User: What is the target, and where does the binder sit on it?

Advisor: It is a DUF4258 domain-containing protein from unclassified Spirochaetota, possibly one domain of a longer chain. The site centres on the target's helix from I23 to E31, with the loop holding M20 and W21 on one side and T35 to T37 on the other. All structures and binding effects here are computed, not measured.

User: Here are the starting sequences.

Target: MEHEDTFRKIQESSLKHDIMWSIHTSERMIERQITSTGVIHVLLNGKIIEEYETNIIVFGWYDNKPIHVVCFYNENEKKAFITSVYHPDEKHFESDFKTRRKR

Binder, a 79-residue minibinder: QRPRKVRAKPKSREQVHKALNLILFFMEKPGVTVKLRRDKKDPDIYIIEFSKKTPQSKLELFASTLSKLLPGGEVEIIN

Folding the sequences together gives this model.
Amino acid sequence: MEHEDTFRKIQESSLKHDIMWSIHTSERMIERQITSTGVIHVLLNGKIIEEYETNIIVFGWYDNKPIHVVCFYNENEKKAFITSVYHPDEKHFESDFKTRRKR
Amino acid sequence: QRPRKVRAKPKSREQVHKALNLILFFMEKPGVTVKLRRDKKDPDIYIIEFSKKTPQSKLELFASTLSKLLPGGEVEIIN
Repeated sequence: MEHEDTFRKIQESSLKHDIMWSIHTSERMIERQITSTGVIHVLLNGKIIEEYETNIIVFGWYDNKPIHVVCFYNENEKKAFITSVYHPDEKHFESDFKTRRKR
Repeated sequence: QRPRKVRAKPKSREQVHKALNLILFFMEKPGVTVKLRRDKKDPDIYIIEFSKKTPQSKLELFASTLSKLLPGGEVEIIN
């Protein structure tokens, strides 16, 4: 499956610390108190919960908090690119933190 | 009254990346909590505020390390 192959590449890059974050993502991580260690932990131990044309969302727990990591694999750079990181809230997600709530 | 903030004005996007990465690195250390904002008058200026329980030596180490990462930029410890 294409998305599972992409996820495997992201995990391999995460083990090597071949990860890129944008300025925006870094600012949000600081604001949300999410560390690089937390992101790497979720990428290595988490699960794909959403799949888009270019991105996936990986869900996992770190420091007893749920974390969503939006990412893709850049074949040219051979690196995992992190486009967004956040703590899912129960206003927008079911209590499993995997399923978006309907309006 | 001990200073708790660092004012930084990076001179390039590369320096902004370095500043943010250093903040993320310090956030992994025990006892370090950081609030980040941009200055209202000059959005190229970052104000990095450390919690009161952050040791002064860590604040000083952060500022000195950041100065080395931002050649040509501005780094100042402020109240």

What do the binder substitutions N21I, M27Y and L36A do?

Advisor: The binder's N21 grazes target W21 and S26, its M27 rests on target I30 and Q33, and its L36 also meets I30. The variant ranks far worse than the start, which remains the parent sequence. No reliable pose emerges, but altering two side chains around target I30 may be the problem.

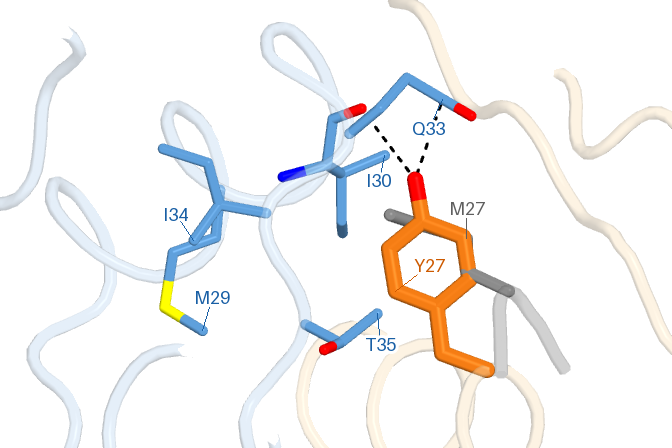
M27Y near target I30, Q33 and T35, with the old side chain gray, the new one orange and target residues blue. Each close-up shows one of several predicted models, with close polar atoms joined by dashes; only those that persist from model to model count as bonds in the text.

User: What about H17Q, Y46L and L59R?

Advisor: Binder H17 lies against target S22 and I23, Y46 hydrogen-bonds to target E27, and L59 has no lasting contact. Predicted binding is stronger, so this becomes the parent sequence. Q17 hydrogen-bonds to target S26 and the backbone of I23, while L46 and R59 make no steady contact. Glutamine's flexible amide may suit this polar spot, though its effect isn't isolated.

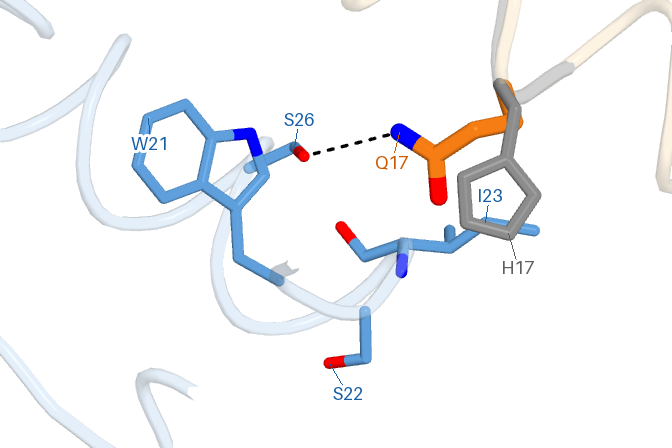
H17Q beside target S22, I23 and S26.

User: And R13Q, L20I and M27G?

Advisor: Binder R13 touches target I23, L20 nestles among target I23, S26, E27 and I30, and M27 covers target I30 and Q33. Computed binding goes down sharply. The pose moves, Q13 and G27 lose touch, and I20 reaches only target W21 and I23. Less nonpolar cover over the target's helix is a likely cause.

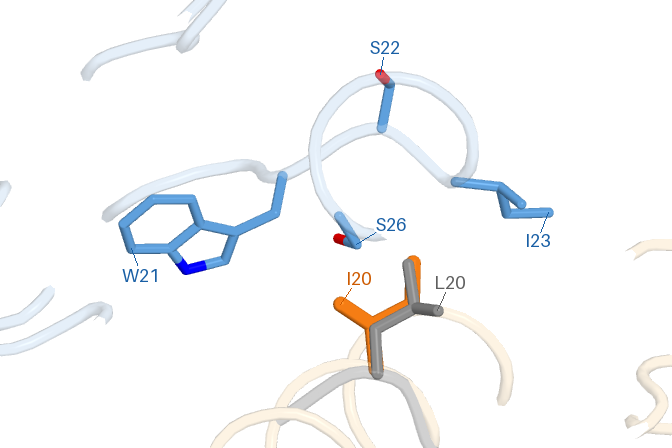
L20I near target W21, I23 and S26, with the old binder overlaid on the new pose.

User: How do V16S, L36Y and R38K fare?

Advisor: In the parent sequence, V16 contacts target I23, L36 contacts target I30, and R38 forms a salt bridge with target E27. This variant underperforms in silico. K38 keeps the bridge and Y36 lies on target E27 and I30, but S16 hardly reaches I23. Backbone hydrogen bonds to target Q33 and T37 also vanish, and these losses may add up.

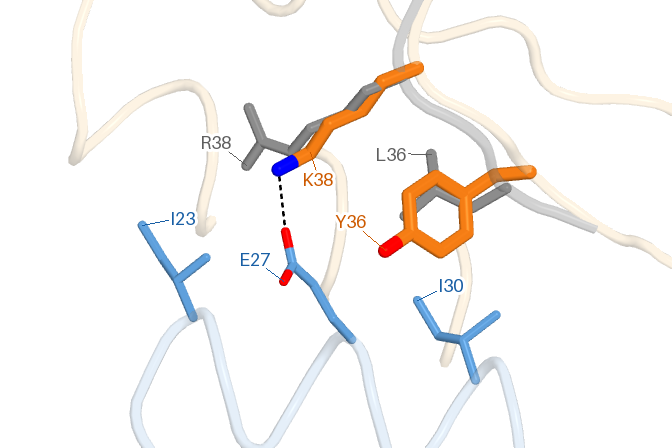
L36Y and R38K with target I23, E27 and I30.

User: What happens with L24F, M27F and L36Y?

Advisor: Binder L24 sits against target W21, S26, M29 and I30, and both M27 and L36 also touch I30. Predicted binding is much weaker. F24 retains most of those contacts and Y36 hydrogen-bonds to target E27, but F27 leaves I30 for target Q33 and T35. Three rings may be too much around one isoleucine.

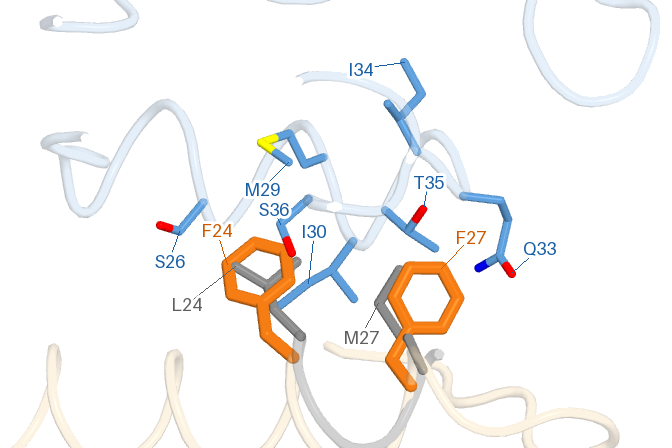
L24F and M27F near target M29, I30, Q33 and T35.

User: What about L20F, E28Q and R38Q?

Advisor: Binder L20 lies along the target's helix, E28 touches target T35 and hydrogen-bonds to T37, and R38 pairs with target E27. The variant ranks far worse and has no dependable pose. Removing two interface charges could explain that, as could crowding by the phenylalanine.

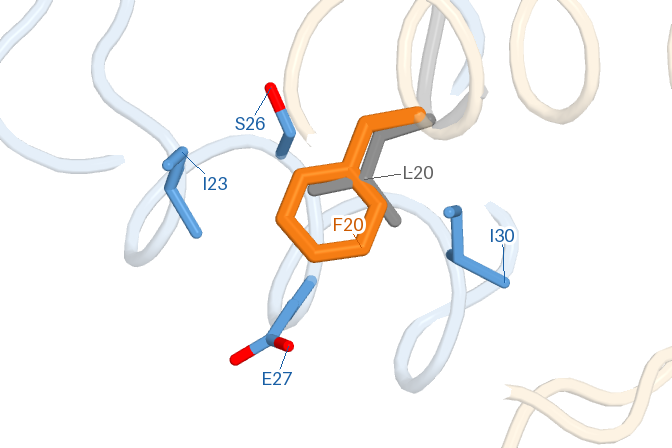
L20F among target I23, S26, E27 and I30, with the variant overlaid on the earlier pose.

User: And R13Y with L36R?

Advisor: Binder R13 leans on target I23, and L36 on target I30. Computed binding drops a long way. Y13 still meets I23, while R36 trades I30 for a salt bridge with target E27, and binder Q17 loses its hydrogen bonds. An exposed charge pair probably cannot repay those losses.

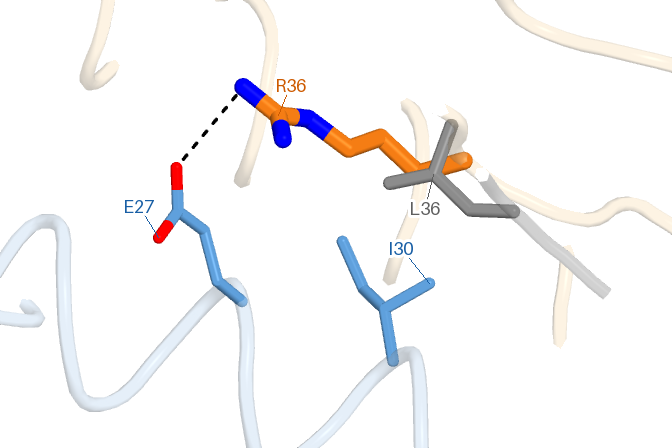
L36R beside target E27 and I30.

User: What do L20N and N21S do?

Advisor: Binder L20 contacts target I23, S26, E27 and I30, whereas N21 only brushes target W21 and S26. The pair underperforms badly in silico. N20 hydrogen-bonds to target S26 and the backbone of W21 but gives up E27 and I30, and S21 stays marginal. This central position seems to need leucine's nonpolar surface more than polar bonds.

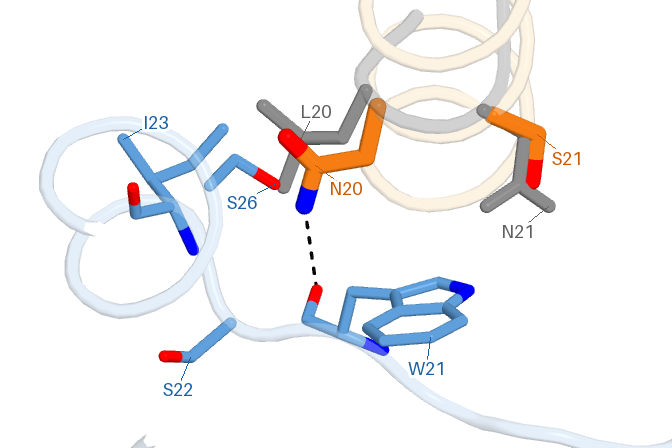
L20N and N21S near target W21, I23 and S26, with the old binder overlaid on the new pose.

User: How about Q17L, E28M and R38Q?

Advisor: Binder Q17 hydrogen-bonds to target I23 and S26, E28 does so to target T37, and R38 bridges to target E27. Predicted binding is far weaker, with no trustworthy pose. Three polar anchors change together, which plausibly leaves too little to orient the binder.

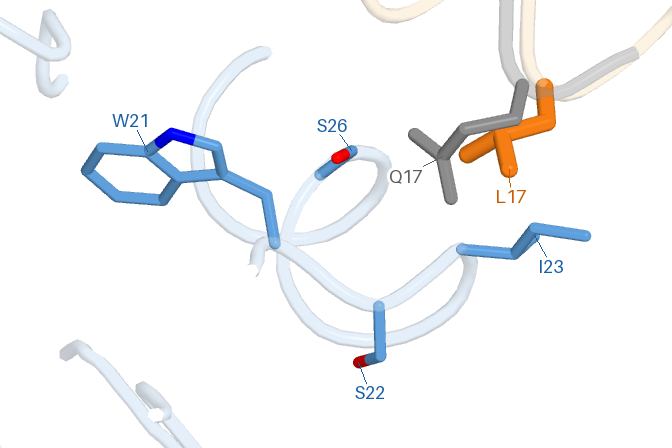
Q17L near target S22, I23 and S26.

User: And L24F, F25Y and M27L?

Advisor: Binder L24 touches target W21, S26, M29 and I30, F25 has no steady partner, and M27 meets target I30 and Q33. The variant outperforms the parent sequence in silico and replaces it. In a shifted pose, F24 spreads over target S26, M29, I30, T35 and S36, L27 holds I30, and Y25 remains free. Binder R13 and Q17 move from target I23 to M20, and R13 gains a salt bridge with target E77. Since L24F also appears in a losing variant, the ring may need compact neighbours such as leucine at 27 and 36.

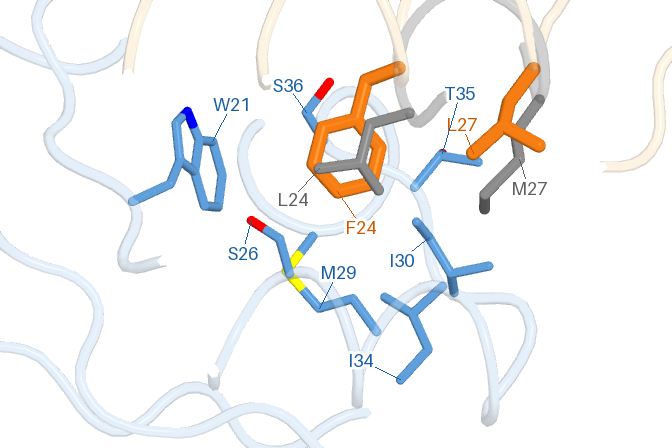
L24F and M27L with target S26, M29, I30, T35 and S36.

User: What about P30K and E49T?

Advisor: Neither binder residue, P30 in a loop or E49 in a strand, steadily touches the target. Computed binding goes up, and both substitutions join the parent sequence. The new residues make no lasting contact either. Binder E28 gains hydrogen bonds to target S36, and F24 exchanges target I30 and T35 for W21. Any benefit is presumably indirect, and the contacts don't reveal its cause.

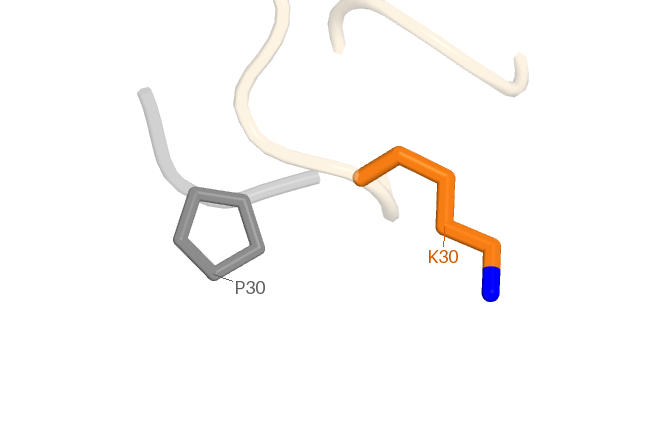
P30K, with the old binder overlaid on the new pose and no target residue near enough to draw.

User: How do R13L, L36E and R37H fare?

Advisor: Binder R13 now engages target M20 and E77, and L36 lies on target S26, E27 and I30. Binder R37 bridges to target E31, though close to the positive target R28. The variant ranks far worse, without a credible pose. Likely liabilities are two forfeited salt bridges and a new negative charge near target E27.

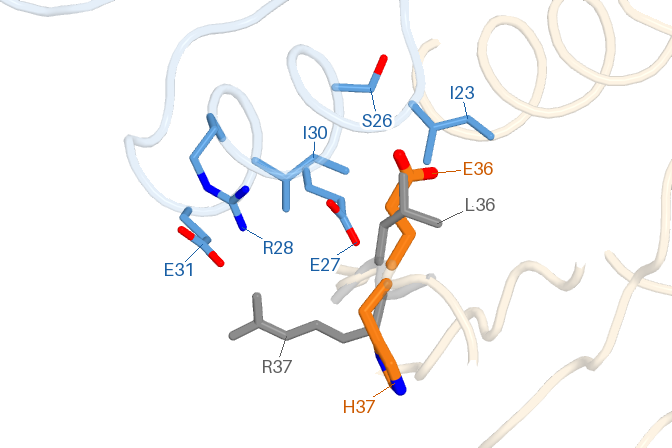
L36E and R37H near target E27, R28, I30 and E31, with the variant overlaid on the earlier pose.

User: And L20V with L46Y?

Advisor: Binder L20 fits against target W21, I23 and S26, and L46 now touches I23 too. Predicted binding is much weaker, and no pose is convincing. Valine may be too short, or tyrosine, although present at the start, may not suit the current arrangement.

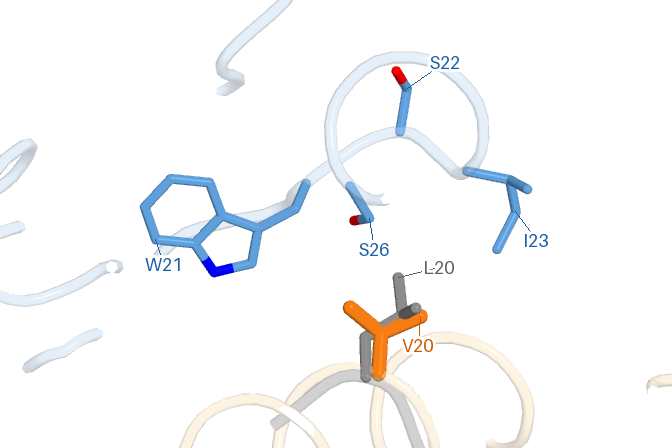
L20V near target W21, I23 and S26.

User: What happens with L27Y, E28R and K35Y?

Advisor: Binder L27 covers target I30, E28 hydrogen-bonds to the backbones and side chains of target S36 and T37, and K35 has no steady contact. Computed binding falls steeply. The pose shifts, Y27 moves to target T35, R28 merely grazes T35, and Y35 stays unengaged. Arginine cannot accept hydrogen bonds as glutamate does, which probably matters, along with the lost I30 contact.

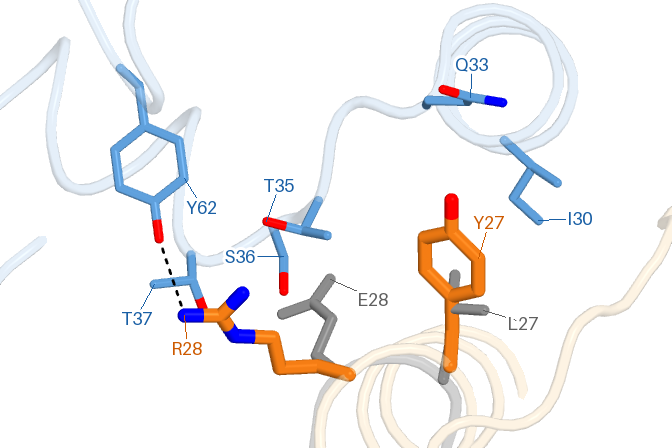
E28R and L27Y near target I30, T35, S36 and T37.

User: What about I23H, R37K and L46I?

Advisor: The binder's I23 skims target I30, its R37 pairs with target E31, and its L46 touches target I23. This set underperforms heavily in silico. H23 contacts target I30 and I46 keeps target I23, but K37 loses the salt bridge. Binder L20 and L36 also slip off target S26, suggesting a looser fit.

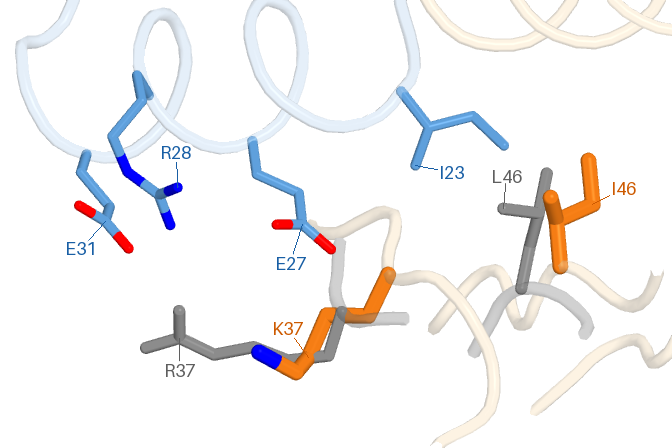
R37K and L46I with target I23, E27, R28 and E31.

User: And R13A, Q17L and L36N?

Advisor: Binder R13 holds target M20 and E77, Q17 touches M20 and hydrogen-bonds to the backbone of target W21, and L36 rests on target S26, E27 and I30. The variant ranks far worse. In an altered pose, L17 lies on target I23, while A13 and N36 scarcely make contact. The binder probably suffers from releasing both the target's W21 loop and part of its helix.

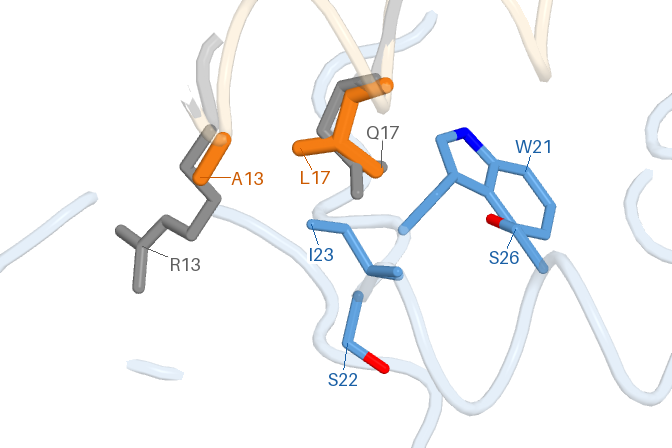
Q17L and R13A near target W21, S22 and I23, with the old binder overlaid on the new pose.

User: Which design is best overall?

Advisor: The one carrying H17Q, L24F, F25Y, M27L, P30K, Y46L, E49T and L59R. It ranks far better than the start, and its interface is predicted with confidence.

Its sequence: QRPRKVRAKPKSREQVQKALNLIFYFLEKKGVTVKLRRDKKDPDILIITFSKKTPQSKRELFASTLSKLLPGGEVEIIN

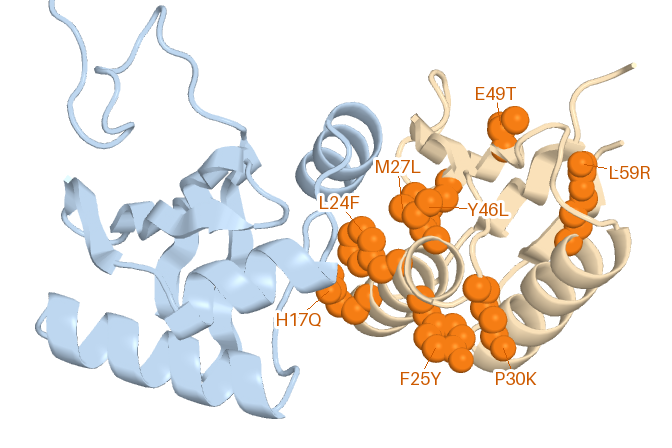
The final complex, with the target pale blue, the binder pale orange and side chains that differ from the start as orange spheres.

User: So what does this target want from a binder?

Advisor: The predictions favor a nonpolar core with polar anchors around it, although substitutions come in groups, so individual roles are inferred. In the core, binder L20 and F24 cover target W21 and S26, with F24 reaching M29. Leucines at binder 27 and 36 cover target I30, and binder V16 and L46 meet target I23.

Around that, they favor binder arginines at 13 and 37 for target E77 and E31, and another at 38, lying on target I23 with a backbone hydrogen bond to E27. Glutamine at binder 17 suits the backbone of target W21, and glutamate at binder 28 suits target S36 and T37.

They argue against replacing leucine at binder 20 or 36, putting glycine or an aromatic ring at 27, and removing the negative charge at 28. A new hydrogen bond or salt bridge does not appear to make up for lost packing in the core.